# Substitutions in a nanobody against ribosomal protein S25e

The target is the 30S ribosomal protein S25e from Thermoprotei.

Target sequence: MVRNKPGKKESSGASRVSIASQIDLTLELIKRFERDLKRGAFNILTPYTLAQAYNIRISVAKKLLREAANRKLLVLYSGGRTPIYIKA

Starting nanobody, numbered sequentially along the chain: EVQLVESGGGLVQPGGSLRLSCAASGRTDGIIYMAWFRQAPGQEREFVAGILLFLNSPLYADSVRGRFTNSRDNSKNTLYLQMNSLRAEDTAVYYCAAYVLDDDSDDDDVKIYIYWGQGTLVTVSS

Here is the predicted structure of the unmutated complex.
Amino acid sequence: MVRNKPGKKESSGASRVSIASQIDLTLELIKRFERDLKRGAFNILTPYTLAQAYNIRISVAKKLLREAANRKLLVLYSGGRTPIYIKA
Amino acid sequence: EVQLVESGGGLVQPGGSLRLSCAASGRTDGIIYMAWFRQAPGQEREFVAGILLFLNSPLYADSVRGRFTNSRDNSKNTLYLQMNSLRAEDTAVYYCAAYVLDDDSDDDDVKIYIYWGQGTLVTVSS
Repeated sequence: MVRNKPGKKESSGASRVSIASQIDLTLELIKRFERDLKRGAFNILTPYTLAQAYNIRISVAKKLLREAANRKLLVLYSGGRTPIYIKA
Repeated sequence: EVQLVESGGGLVQPGGSLRLSCAASGRTDGIIYMAWFRQAPGQEREFVAGILLFLNSPLYADSVRGRFTNSRDNSKNTLYLQMNSLRAEDTAVYYCAAYVLDDDSDDDDVKIYIYWGQGTLVTVSS
């Protein structure tokens, strides 16, 4: 199992991580995802493969894929325990 | 273009409650983040609360945490701010903002544009 938990040990920033920083990081993640989708970087995606590609939690990857499908940027090809998305 | 219309502002006593609404219209399919900001006379506009739409993740400024609740409806086009336990220092014009990905870029440079509403006045006074 590949671990996708980038951690900050004893980070002085842990108590000072601002809301602005959290927003900026998430917006950058979404921008990267949109750009990669426009380039055709992914033919087939699952929460696991997206989580590995971006080094993010599987729960975040699931939300990205679900929202991208809601926006018709991806199409849910196969549902179930491991949803499979293909480019639209 | 995205248009934002705020409503729900008004005069309220300390300790009272108000619910602000922000209705988004136009090309709303690119919206990725919606937020409330406020500006009191003589002060800089400051962040109040936001929702990251891809994650459905609400975020709050420390000054309002526990008193304000940010949410959106299932259509994802209307942002709400429930304001409880209002204080005099909450008096401000409240603005809705929407952050929109630029889908029309001719290159691979993806940009975010910010659209603002007209604002709605909240006055907290005895």

All structures were generated by modelling, and their effects on binding were predicted rather than measured.

## 1. L101W

Following L101W, the nanobody was predicted to bind far more weakly. In CDR3, L101 had packed against K31 and E34 of a target helix, whereas the tryptophan variant had no reliable placement. The indole may have been too bulky for this space. The starting sequence remained the working design.

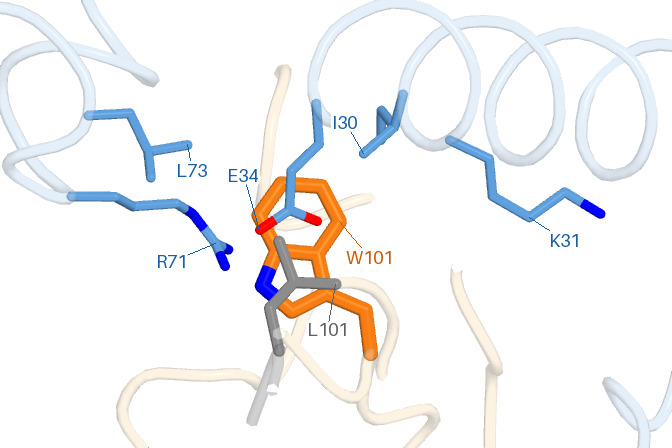
L101W near target I30, K31 and E34, with the old side chain gray, the new one orange and target residues blue. Only one of the repeated predictions is pictured each time, with dashes for its possible hydrogen bonds; the description keeps to bonds found in a majority of the models.

## 2. Y33W and L53D

There was reason to expect that Y33W with L53D weakened binding. In CDR1, W33 kept the tyrosine's contact with target I23 and added L27. In CDR2, L53 had only grazed target E67 and R71, while D53 made a backbone hydrogen bond to K63.

The pose shifted, however. Binder L101 gained target I30, but binder I32, L52 and F54 lost L27, T26 and E67, respectively. Those losses may have outweighed the gains, and both substitutions were dropped.

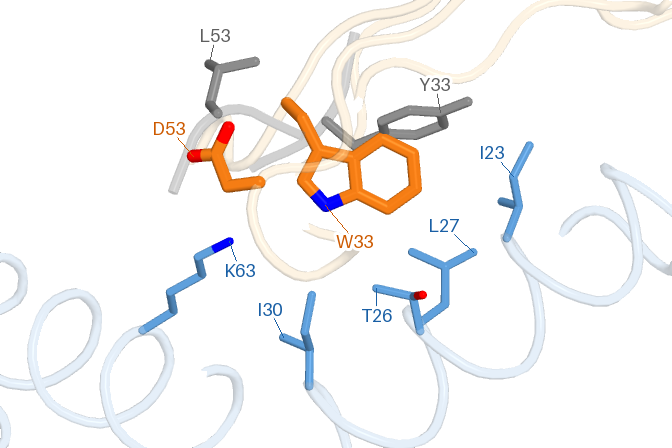
Y33W and L53D near target I23, L27 and K63, with the old binder laid onto the new pose.

## 3. I31E and I112K

The computed verdict on I31E with I112K was much worsened binding. Binder I31 in CDR1 had made a backbone hydrogen bond to target R71, and I112 in CDR3 had rested on L27 and K31. The variant could not be positioned dependably and was discarded. A lysine beside target K31 could have brought repulsion, although the glutamate might also have been responsible.

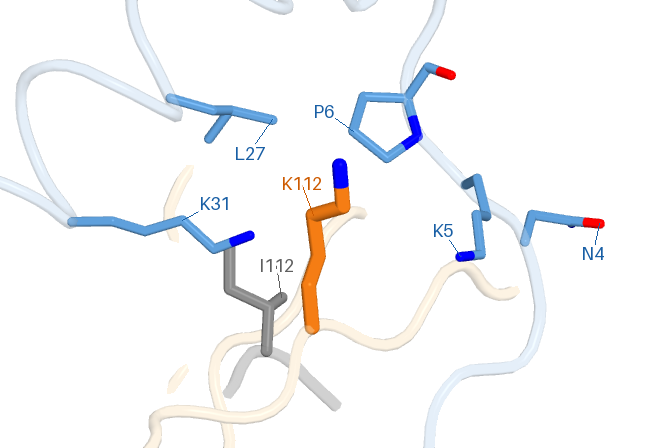
I112K beside target L27 and K31.

## 4. L52I and N56R

The variant carrying L52I and N56R, both in CDR2, behaved as an improved binder in the model. I52 packed against target T26 as the leucine had, and neither asparagine nor arginine at 56 made a lasting contact. Nearby, binder F54 gained target V60 while L55 lost K63. These small changes did not clearly explain the gain. The pair entered the working design.

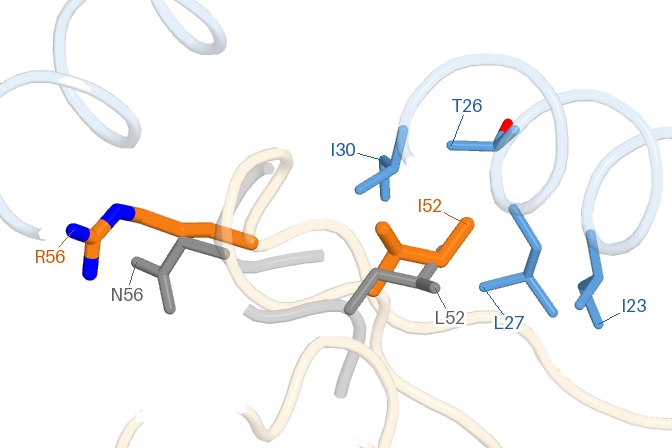
L52I and N56R, with target I23, T26, L27 and I30.

## 5. Y99L

In predicted binding, the Y99L variant was severely impaired. The CDR3 tyrosine had lain against target L27, but with leucine no trustworthy complex emerged. A hydrophobic side chain was apparently not sufficient here, and Y99 was retained.

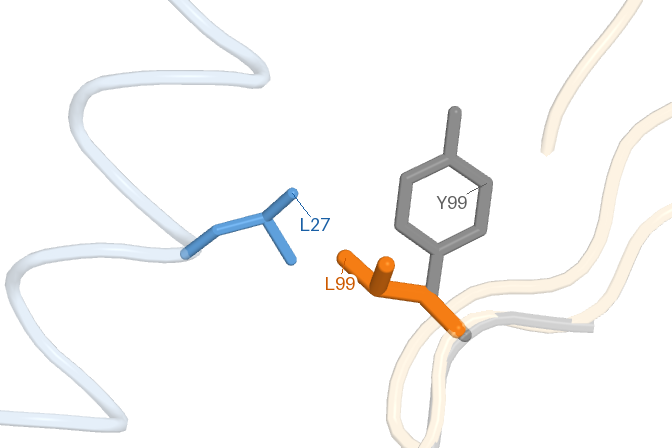
Y99L near target L27, with the variant laid onto the earlier design's pose.

## 6. G30R

Following G30R, the nanobody was expected to bind about as strongly as before. The CDR1 glycine had had no stable partner, whereas arginine formed a salt bridge with target E34. The pose moved, and binder D107 gained a backbone hydrogen bond to target K38. Exposed polar contacts often yield little because they replace interactions with water, which may have applied here. G30R was not kept.

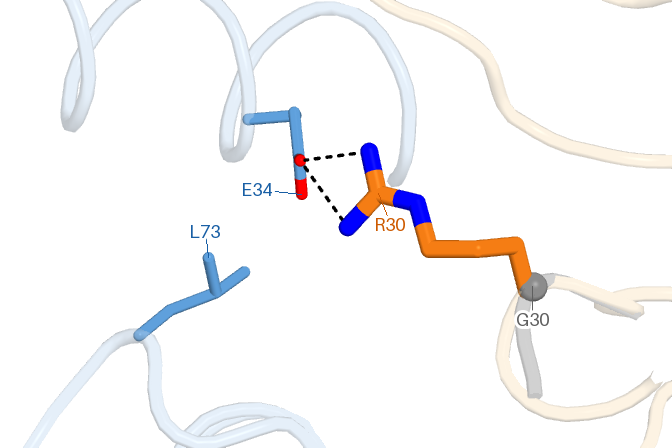
G30R near target E34 and L73, with the old binder laid onto the new pose.

## 7. D29G, S57L and V110I

Modelling gave reason to expect that D29G, S57L and V110I together strengthened binding. In CDR1, D29 had lacked a persistent contact in the working design, while G29 made a backbone hydrogen bond to target R71. In CDR2, L57 brushed target Q22, where serine had held nothing steadily. In CDR3, the larger I110 added target K31 to the valine's contacts with E34 and R35.

Binder I31 regained its backbone bond to R71, and L55 returned to K63. Binder F54 exchanged target T26, V60 and K63 for R71. Glycine's flexibility may have helped CDR1 settle against R71, but no substitution was isolated. All three were carried forward.

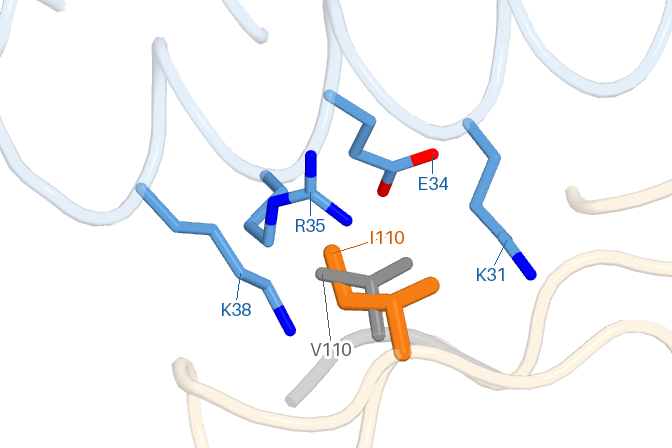
V110I among target K31, E34, R35 and K38.

## 8. L101F and D103G

For L101F with D103G, the predicted verdict was a large loss of binding. In CDR3, L101 had packed on target K31 and E34, and D103 had made a backbone hydrogen bond to K38. The variant found no convincing pose and was rejected. As with tryptophan, an aromatic ring at 101 may have crowded the helix, though glycine could also have loosened the loop.

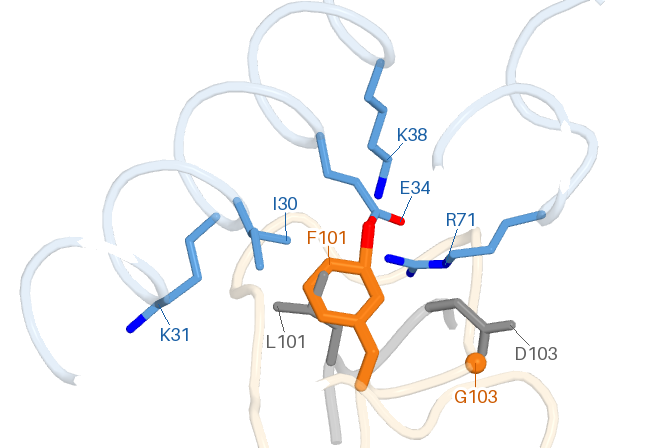
L101F and D103G near target K31, E34 and K38.

## 9. I32V, F54I and L57Y

The variant combining I32V, F54I and L57Y behaved computationally as a badly compromised binder. I32 had covered target L27 and I30, F54 had sat among I30, L64, E67 and R71, and L57 had skimmed Q22. The new arrangement was too uncertain to interpret. Shrinking two packing residues plausibly left gaps, but the tyrosine's effect could not be separated out. None was adopted.

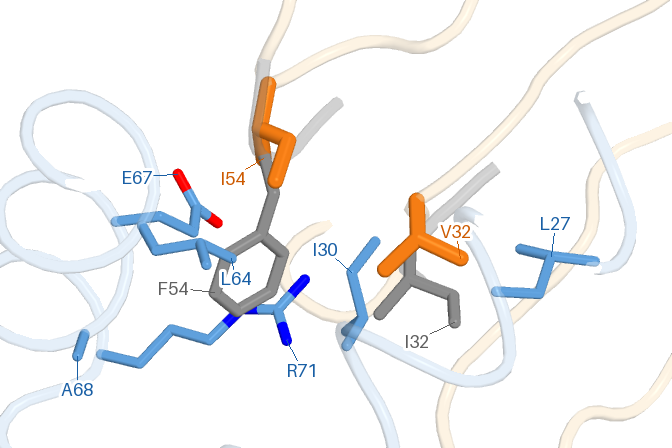
F54I and I32V, with target L27, I30, L64, E67 and R71.

## 10. Y113P

As for binding, the Y113P variant was predicted to be impaired. Neither residue at this CDR3 position touched the target consistently, yet binder D103 lost its backbone bond to target K38. Proline restricts the backbone and may have altered the loop from a distance. Y113 stayed.

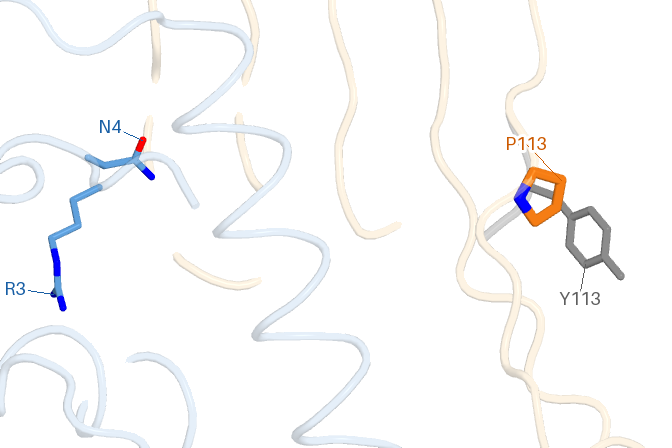
Y113P, with target R3 and N4.

## 11. F54W, L57E and Y99R

Following F54W, L57E and Y99R, modelled binding was much weaker. The substitutions enlarged the ring lying among target I30, L64, E67 and R71, put an acid at the marginal Q22 contact, and replaced the ring on L27 with a positive charge. No credible pose resulted. Crowding at 54 or charge beside a hydrophobic residue could each have contributed, and the working design was unchanged.

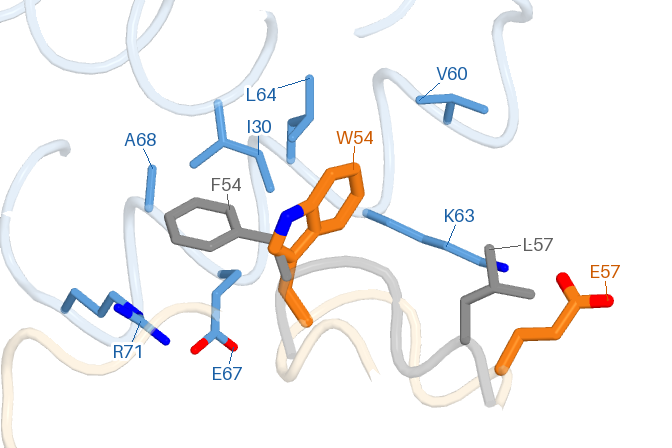
F54W and L57E, with target I30, L64, E67 and R71 and the variant laid onto the earlier design's pose.

## 12. D108E

There was reason to expect that D108E left binding about the same. Both acids at this CDR3 position formed a salt bridge with target R39, whose long, flexible side chain presumably accommodated either length. The aspartate was kept.

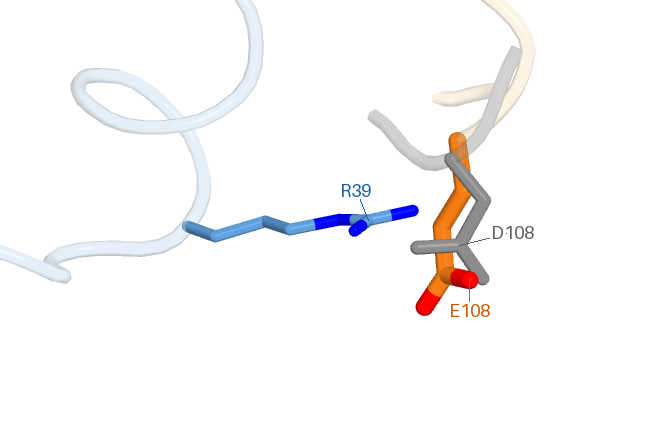
D108E beside target R39.

## 13. Y33N and L101V

The modelled verdict on Y33N with L101V was sharply worsened binding. Y33 had packed on target I23 and L27, and L101 on K31 and E34. With both shortened, the nanobody had no well-defined position. Lost hydrophobic coverage at either site was a possible cause, and the pair was set aside.

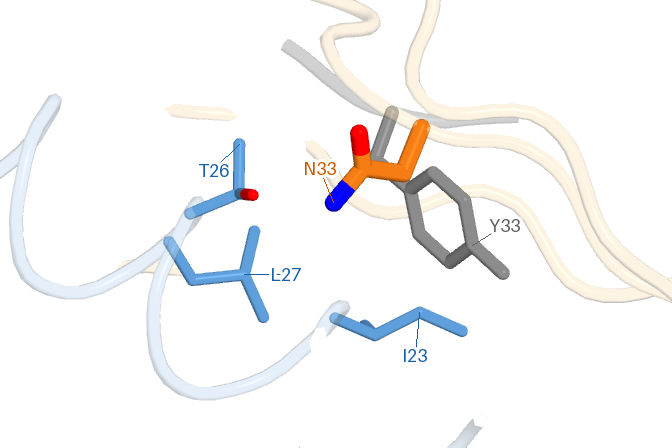
Y33N near target I23, T26 and L27.

## 14. Y99W

Variant Y99W behaved as a compromised binder in the prediction. Tryptophan still packed on target L27, but binder D103 lost its backbone bond to K38. Since leucine had also fared poorly, position 99 seemed to need a particular shape, perhaps to support CDR3. Tyrosine remained.

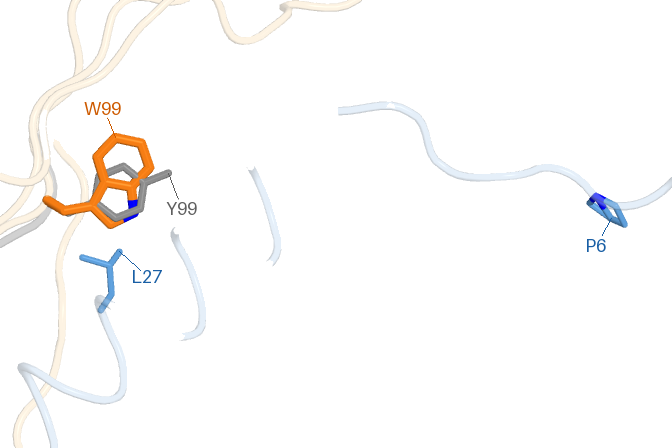
Y99W near target P6 and L27.

## 15. L55N

In terms of expected binding, the L55N variant was greatly impaired. This CDR2 leucine had packed against target T26, K63 and L64, and the asparagine variant could not be placed with confidence. An amide, though similar in size, probably suited L64 and the hydrocarbon stem of K63 poorly. L55 was retained.

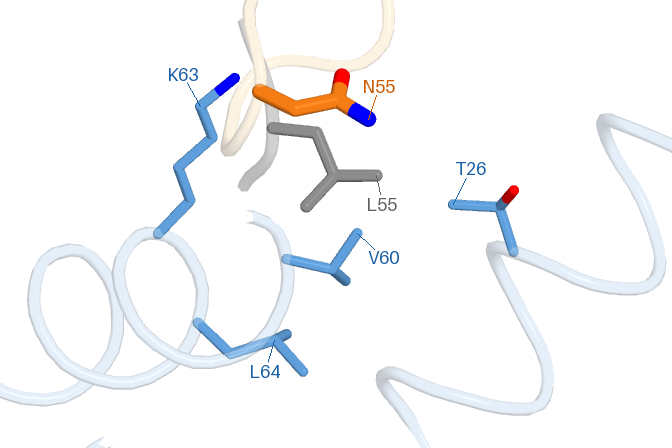
L55N among target T26, V60, K63 and L64.

## 16. Y99N

Following Y99N, the nanobody was predicted to bind more weakly. Asparagine still touched target L27, but binder G29 and I31 lost their backbone bonds to R71, and F54 traded R71 for T26 and K63. This suggested that Y99 helped position other loops. The contacts did not explain why asparagine cost less than leucine had in an earlier design. Y99N was dropped.

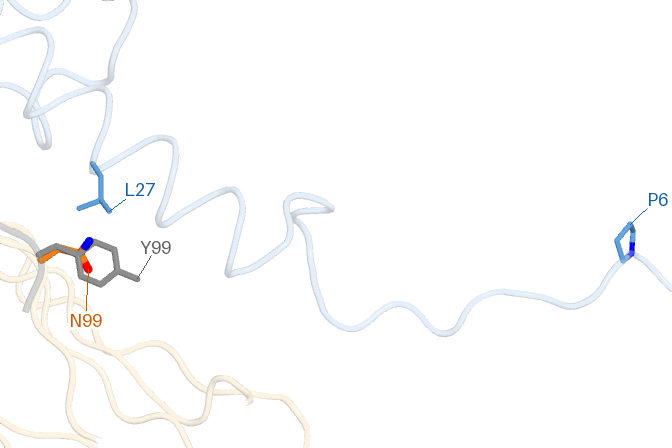
Y99N near target P6 and L27.

## 17. Y33W and D108Y

There was reason to expect that Y33W with D108Y made binding far weaker. Y33 had rested on target I23 and L27, and D108 had paired with R39. The variant gave no dependable structure and was discarded. Removing an acid from this basic patch may have hurt, but W33 had already appeared in a weaker variant and was also suspect.

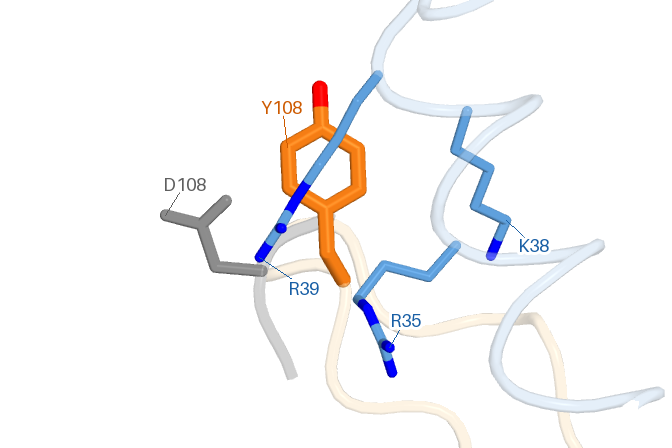
D108Y near target R35, K38 and R39.

## 18. L55T

The predicted verdict on L55T was a steep decline in binding. Leucine's packing on target T26, K63 and L64 gave way to an unresolved pose. Taken with the asparagine result, this suggested a need for leucine's nonpolar surface and reach. The working design kept L55.

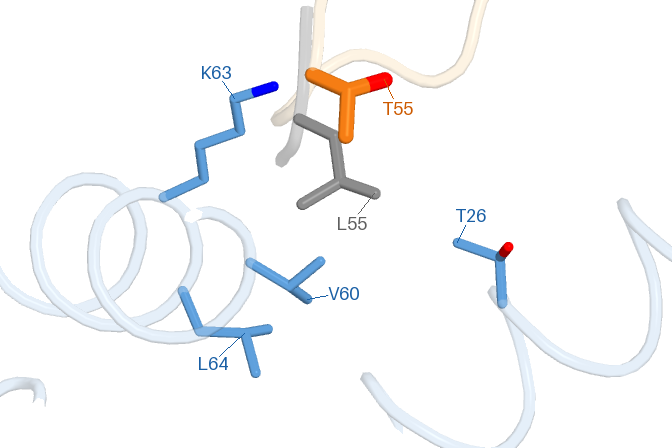
L55T among target T26, V60, K63 and L64.

## 19. F54Y

Variant F54Y behaved as a greatly improved binder in the model. Tyrosine preserved the packing on target I30, L64, E67 and R71, extended it to F33, E34 and A68, and formed a hydrogen bond with E34. The added hydroxyl probably anchored a ring that already fitted this site.

In CDR3, L101 gained target I30 and I110 lost K31. Binder D103 exchanged its backbone bond to K38 for a salt bridge, and D109 paired with R35, while D108 lost R39. F54Y joined the working design.

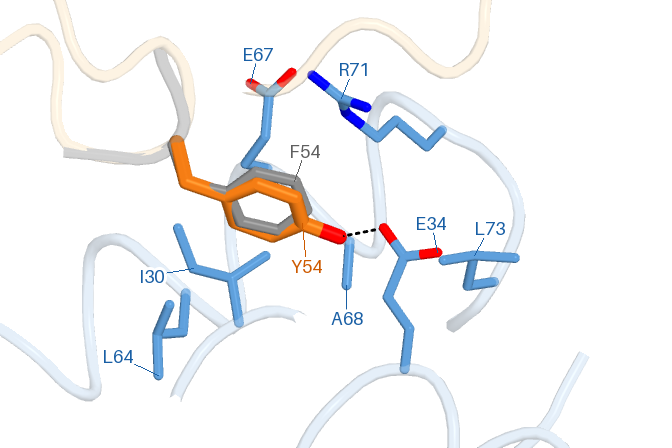
F54Y among target I30, E34, L64, E67, A68 and R71.

## The final design

The best design carried D29G, L52I, F54Y, N56R, S57L and V110I. It had a confidently modelled interface and was predicted to bind far more strongly than the starting nanobody.

Final sequence: EVQLVESGGGLVQPGGSLRLSCAASGRTGGIIYMAWFRQAPGQEREFVAGIILYLRLPLYADSVRGRFTNSRDNSKNTLYLQMNSLRAEDTAVYYCAAYVLDDDSDDDDIKIYIYWGQGTLVTVSS

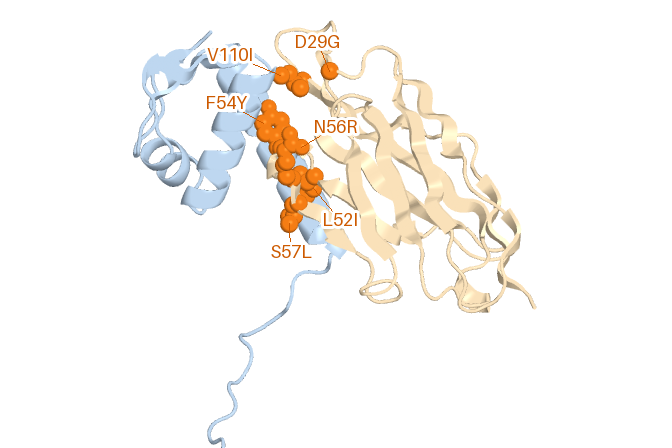
The final complex, with the target pale blue, the binder pale orange and side chains that differ from the start as orange spheres.

## What this target wants from a binder

The predictions favored hydrophobic coverage of the target's helices. Binder I32, Y33, F47, I52, L59, Y99 and I112 covered the face formed by target I19, I23, T26, L27 and I30, although F47 and L59 were never varied. The clearest preference was for tyrosine at binder position 54, with its ring among target I30, F33, L64, A68 and R71 and a hydrogen bond to E34.

Fit appeared to matter alongside hydrophobicity. The predictions favored leucine at 55 against target K63, tyrosine at 99 against L27, and leucine at 101 against I30, K31 and E34. At the edges, the best model had the backbone of binder G29 and I31 bonded to target R71, with I110 and the acidic D103 and D109 facing the basic R35 and K38.

The predictions argued against small polar residues at 55, tryptophan at 101, proline at 113 and every replacement tried at 99. Less certainly, because they were tested in combinations, they disfavored resizing Y33, shrinking I32 or L101, and charging I112. An added salt bridge, as with G30R, was not by itself enough to improve predicted binding.